# Fitting a helical minibinder to a PadR-family protein

This site posed a mixed chemical problem: leucine and aromatic side chains lay among charged and hydroxyl-bearing ones, so a binder had to cover nonpolar surface while accommodating its polar neighbors. The target was a transcription regulator PadR N-terminal domain-containing protein from a Candidatus Aenigmatarchaeota archaeon.

Target sequence: MFTLTELEKTVLLAVLVFAKGSLTTYITEQQLTVKFPIRKKILVREALKDLTKANLLEKDKKQQKYKLTKEGQQHASKLLHQGAKLWYLK

Starting binder, 89 residues: SEESAEELREAIKEITSALGADISDEELEEIKKKMEKRLKELKKLFEENPDDEETFYKIMWIEFMIEFFSFILEMRKKAKEEEEEEEEQ

This is the structural model for those sequences.
Amino acid sequence: MFTLTELEKTVLLAVLVFAKGSLTTYITEQQLTVKFPIRKKILVREALKDLTKANLLEKDKKQQKYKLTKEGQQHASKLLHQGAKLWYLK
Amino acid sequence: SEESAEELREAIKEITSALGADISDEELEEIKKKMEKRLKELKKLFEENPDDEETFYKIMWIEFMIEFFSFILEMRKKAKEEEEEEEEQ
């Protein structure tokens, strides 16, 4: 709620999964947007900007591609753990 | 390359540490099976109500988690196979 929207959390998790947790692997905006409906494409781009401003992602200087920061990896790992715990306990 | 493989092993170590480094392959498989069963149920609900954004995000989350858990299990299996091959020498 106060830090990340549900869409932003979902986008951050997607970057973690596509990069396989790596802090050096870049994931392109296109790789991310193809997983979302066309009507959400603009919102995904805004989420990437917000995640970068929050220092959870780092954008390449020239291209529309992003990698996790250490803070982003830790935050996304918490999201993954919380999701697994909720579904496993049910 | 060896550098790429080492980077991947380090990334897996960081993430498995956050998930609880002692989680077994059996526990991961059980979680994955429950997620797959739930995913099937959620996809049925979404087909009946495609405007349900909450169900849409749940489906995406579960698909991402299944993909990542499958990757972890694959890497663990490959490591076991490499150990078994070396022991047979």

All structures were computed models, and all binding outcomes were predictions drawn from them rather than measurements. Each variant was built on, and compared with, the best design so far, called the current lead. Residues belong to the binder unless marked as the target's.

## The rim of helix 2

The first substitution, E30->I, replaced a glutamate that only grazed target Y88. It was predicted to be affinity-neutral. Isoleucine made equally marginal contact, apparently too little for its hydrophobic character to matter.

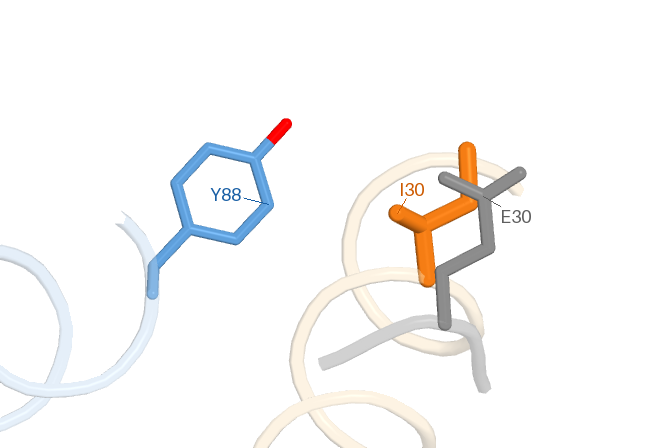
E30->I beside target Y88, with the old side chain in gray, the new one in orange and target residues in blue. Throughout, dashed lines are the polar contacts of just the one model drawn; a bond that most other predictions lack is treated as absent in the text.

E30->D shortened the same glutamate while keeping its charge. The model gave essentially no change in affinity, and the starting design remained the current lead. Aspartate also just brushed target Y88, suggesting a peripheral position.

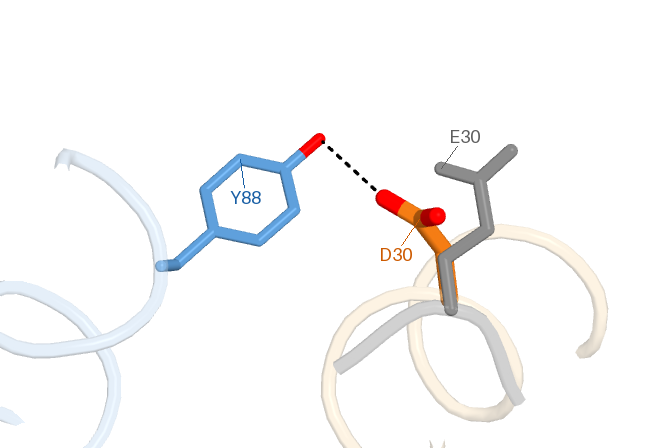
E30->D beside target Y88.

## Helix 3 and the target's first helix

W61->R replaced a tryptophan that lay against target K9, T10, L13 and L79 and hydrogen-bonded to target T10. With this substitution, the binder was expected to bind far better, and it became the current lead.

Arginine gave up target L79 but kept the other contacts, adding a salt bridge to target E6 and a hydrogen bond to that residue's backbone. Its aliphatic stem probably preserved the packing while its charged tip satisfied polar groups that tryptophan had left unpaired. Elsewhere, E27 engaged target Y88 and I31 reached target A84, while I62 left target W87.

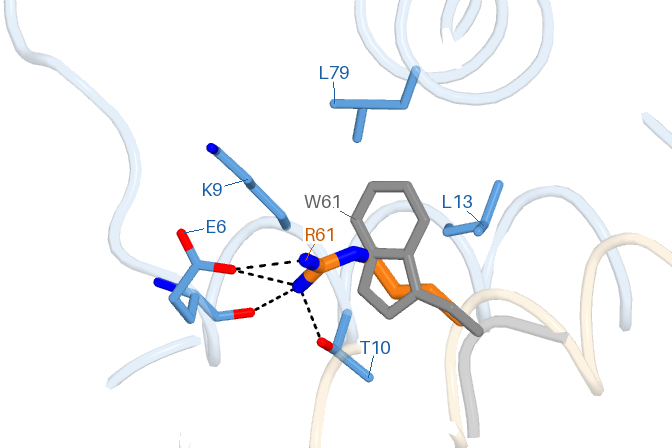
W61->R with target E6, K9, T10, L13 and L79.

One turn away, Y57->T replaced a ring resting on target E6, L7, T10 and F36. On this prediction, binding would be far weaker, so tyrosine stayed. Threonine reached only target E6; M60 also lost target T10, and R61 lost its hydrogen bond to the target backbone. The large ring plausibly both covered the surface and supported its neighbors.

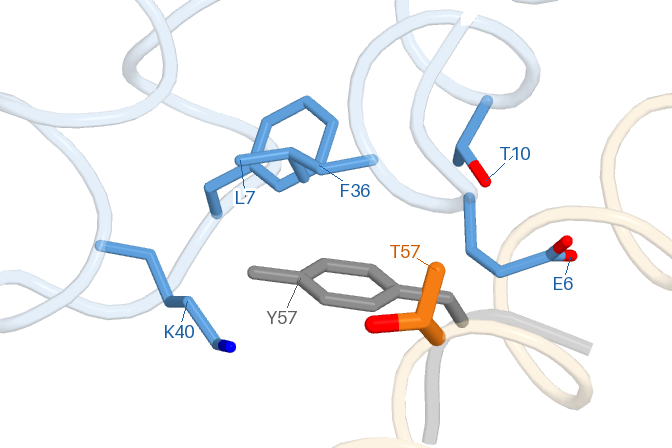
Y57->T with target E6, L7, T10, F36 and K40.

The next variant combined E53->N, Y57->H and R61->H. E53 had formed a salt bridge with target K40, while Y57 and R61 shared the patch around target E6 and T10. The combination was predicted to be strongly affinity-reducing and was dropped.

N53 hydrogen-bonded to target K40, H57 touched only target E6 and L7, and H61 retained only target L13. Histidine, shorter than arginine and usually neutral, probably could not replace its polar network, although no single substitution could be assigned the loss.

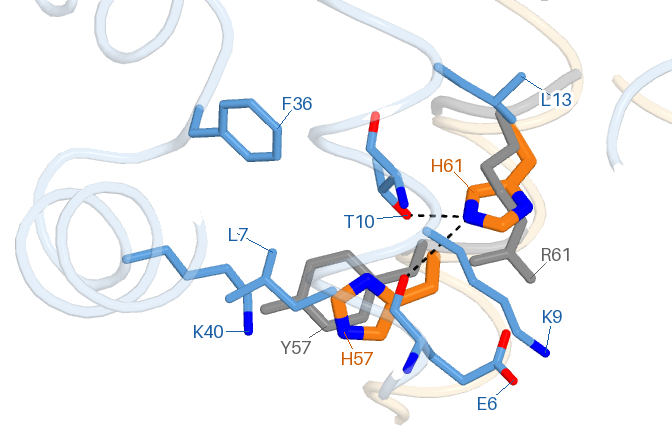
R61->H and Y57->H with target E6, L7, K9, T10, L13, F36 and K40.

## Contacts across the three helices

E7->Q, M60->Y and E67->Y came together. E7 had hydrogen-bonded to target T24, M60 had fitted against target T10, K35 and F36, and E67 had touched target V17. The calculation gave a large loss in affinity, and none was kept.

Q7 lost the hydrogen bond, while Y67 still touched target V17. Y60 held target K35 and bonded to its backbone but lost target T10 and F36. A rigid ring may have fitted less well than flexible methionine, though this was not tested alone.

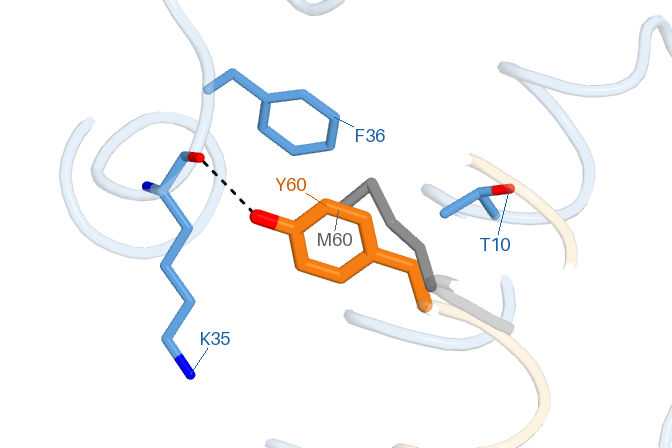
M60->Y with target T10, K35 and F36.

L19->Y, Y57->H and F71->M altered residues touching, respectively, target H81, the patch around target L7, and target K20. Given these substitutions, the binder was expected to bind far worse, so the current lead stood.

Y19 added target A84, and M71 kept target K20. H57 touched target L7 and hydrogen-bonded to target T10, but lost target E6 and F36. The earlier threonine result made position 57 the likeliest cause, without proving it.

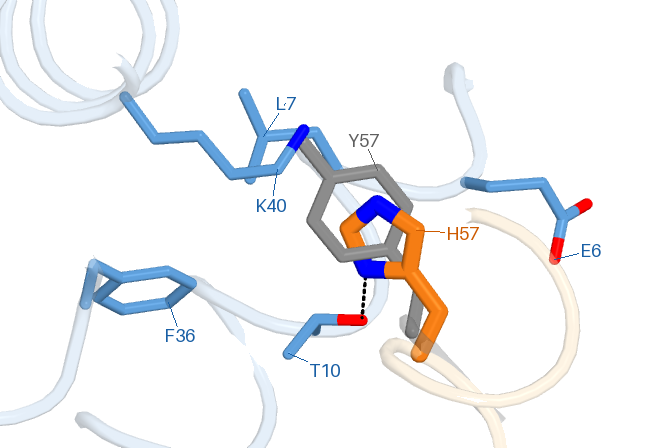
Y57->H with target E6, L7, T10, F36 and K40.

Another variant joined E27->D, K34->A and F71->Y. E27 had touched and hydrogen-bonded to target Y88, K34 had lain against target W87 and bonded to its backbone, and F71 had contacted target K20. On this prediction, binding would be stronger, and all three joined R61 in the current lead.

Each new residue kept its predecessor's partner, although alanine lost the hydrogen bond. E7 gained a hydrogen bond to target S22, while I15 and F69 lost some packing. These contacts did not clearly explain the gain, which belonged to the set as a whole.

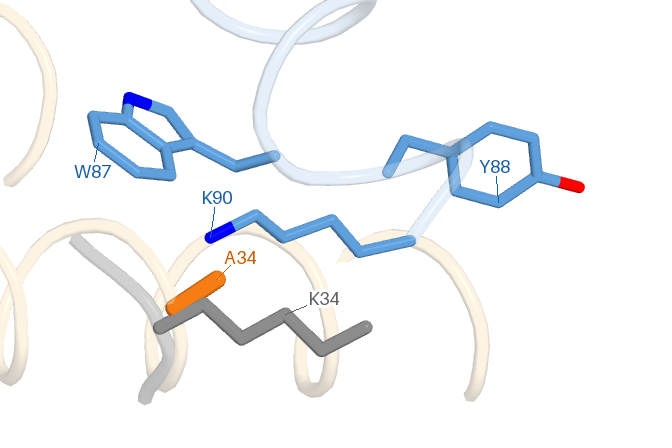
K34->A with target W87, Y88 and K90.

L8->M, A18->L and F56->L followed. L8 had touched target K20, A18 had made a backbone hydrogen bond with target H81, and F56 had rested on target P37. The set was predicted to be affinity-neutral and was not retained. M8 added target S22 and L18 added target S77, whereas L56 nearly lost target P37, so small effects may have cancelled.

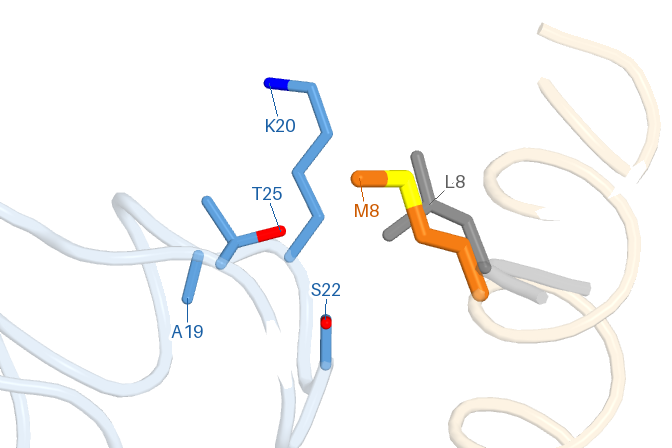
L8->M with target A19, K20, S22 and T25.

## Helix 3 and its surroundings

E53->D shortened the acid paired with target K40. Computed affinity hardly changed, so glutamate stayed. Aspartate bridged to both target R39 and K40, but an extra ion pair may have been worth little in competition with water.

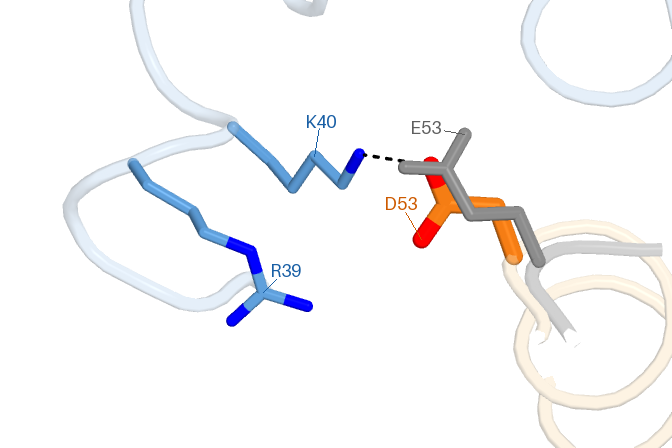
E53->D with target R39 and K40.

F64->L replaced a ring lying among target T10, L13, A14, F18 and K35. With leucine, the binder was expected to bind about as well, and the current lead was unchanged. Leucine covered target L13, A14 and V17, perhaps enough nonpolar surface to compensate.

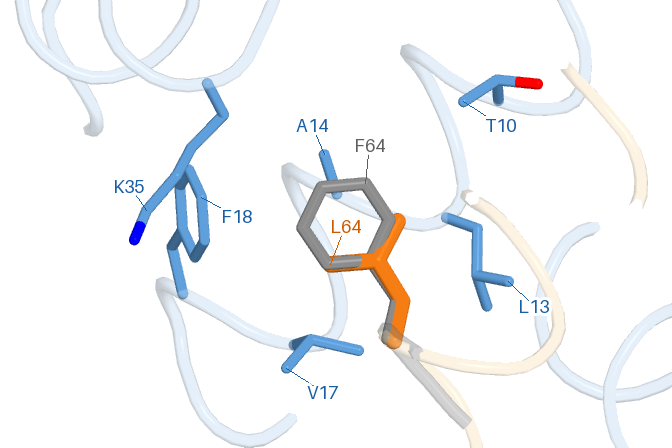
F64->L with target T10, L13, A14, V17, F18 and K35.

E48->K reversed a charge on helix 2 that had no persistent contact with the target. On this prediction, binding would be much the same, and the substitution was left out. Lysine found no lasting partner either, consistent with a position outside the interface.

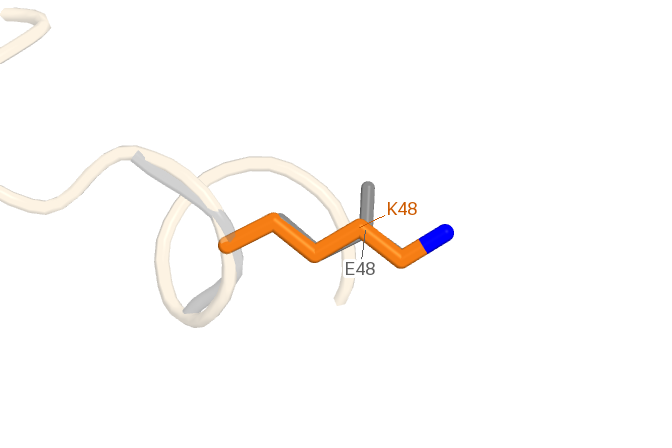
E48->K, with no target residue near enough to be drawn.

A34->L, Y57->R and R61->N were then combined. A34 had touched target W87, Y57 had covered target E6, L7 and T10, and R61 had held its network around target E6 and T10. The variant was predicted to be strongly affinity-reducing and was discarded.

The model could not place this binder reliably, so its contacts were unknown. Disturbing both 57 and 61 was a plausible cause, but a role for L34 could not be excluded.

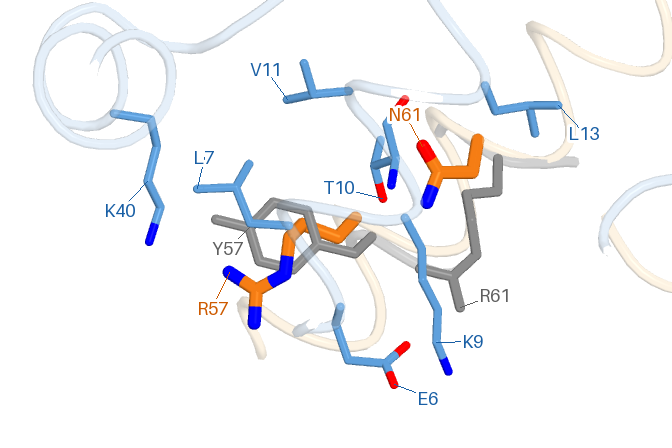
R61->N and Y57->R, superimposed on the earlier design's pose, with target E6, L7, K9, T10, V11, L13 and K40.

## The surfaces around target H81 and A14

L19->Y, now alone, replaced the leucine against target H81. The model gave no appreciable change in affinity, and leucine stayed. Tyrosine spread over target L80, H81 and A84, but helix 2 lost some packing against target W87 and Y88, possibly offsetting this. The result also suggested that Y19 alone had not caused the earlier loss with H57 and M71.

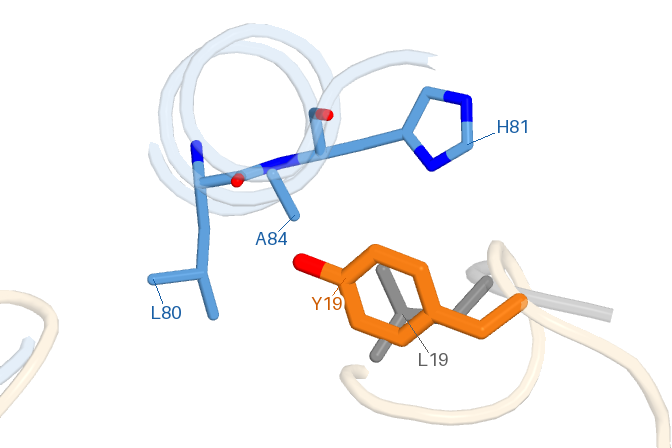
L19->Y with target L80, H81 and A84.

F64->W enlarged the ring lying among target T10, L13, A14, F18 and K35. Given tryptophan, the binder was expected to bind much as before, so phenylalanine remained. Tryptophan exchanged target L13 for target V17 and F36. Together with the leucine result, this implied a patch tolerant of different hydrophobic shapes.

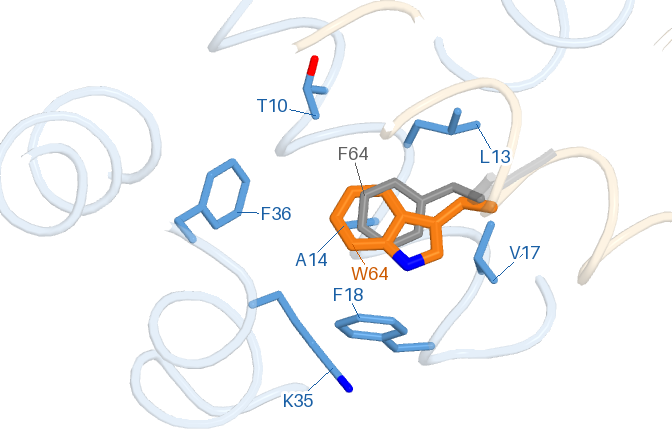
F64->W with target T10, L13, A14, V17, F18, K35 and F36.

A18->L, E53->D and F64->L revisited the backbone hydrogen bond with target H81, the salt bridge to target K40 and the packing around target A14. On this prediction, binding would be about the same, and the set was not adopted. L18 traded its hydrogen bond for packing against target H81, D53 kept the bridge, and L64 covered target L13, A14 and V17. Each apparently remained an adequate replacement in combination.

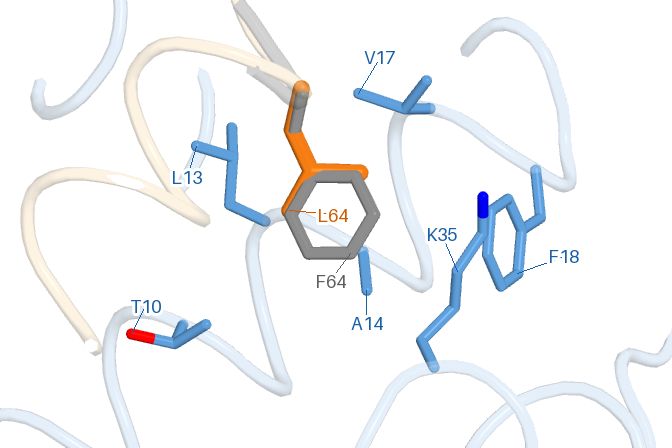
F64->L with target T10, L13, A14, V17, F18 and K35.

## The whole interface

The best design carried E27->D, K34->A, W61->R and F71->Y. It was predicted to bind far better than the start, with a confidently modeled interface.

Final sequence: SEESAEELREAIKEITSALGADISDEDLEEIKKAMEKRLKELKKLFEENPDDEETFYKIMRIEFMIEFFSYILEMRKKAKEEEEEEEEQ

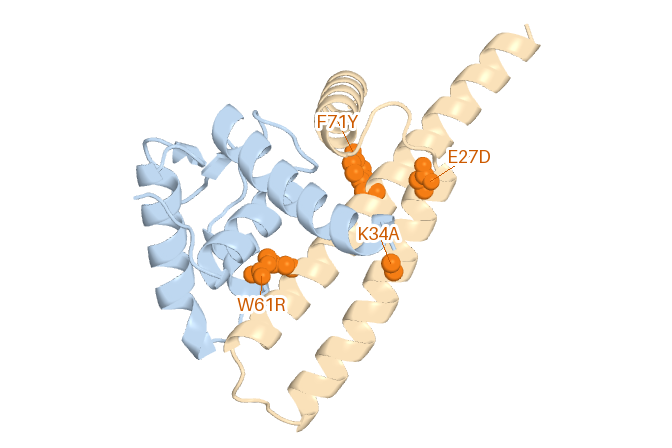
The final complex, with the target in pale blue, the binder in pale orange and side chains differing from the start as orange spheres.

Above all, the predictions favored arginine at 61, pairing with target E6 while lying along the same target helix, and tyrosine at 57, covering target E6, L7 and T10. They also favored D27, A34 and Y71 as a group, against target Y88, W87 and K20. Position 64 accepted leucine, phenylalanine or tryptophan, and position 53 accepted either acid opposite target K40.

The predictions argued against shrinking Y57 or replacing R61 with a shorter polar residue. Less directly, they supported keeping a flexible methionine at 60 and a hydrogen-bonding glutamate at 7. Changes at peripheral positions 30 and 48, or extra bulk at 19 and 64, brought no predicted benefit.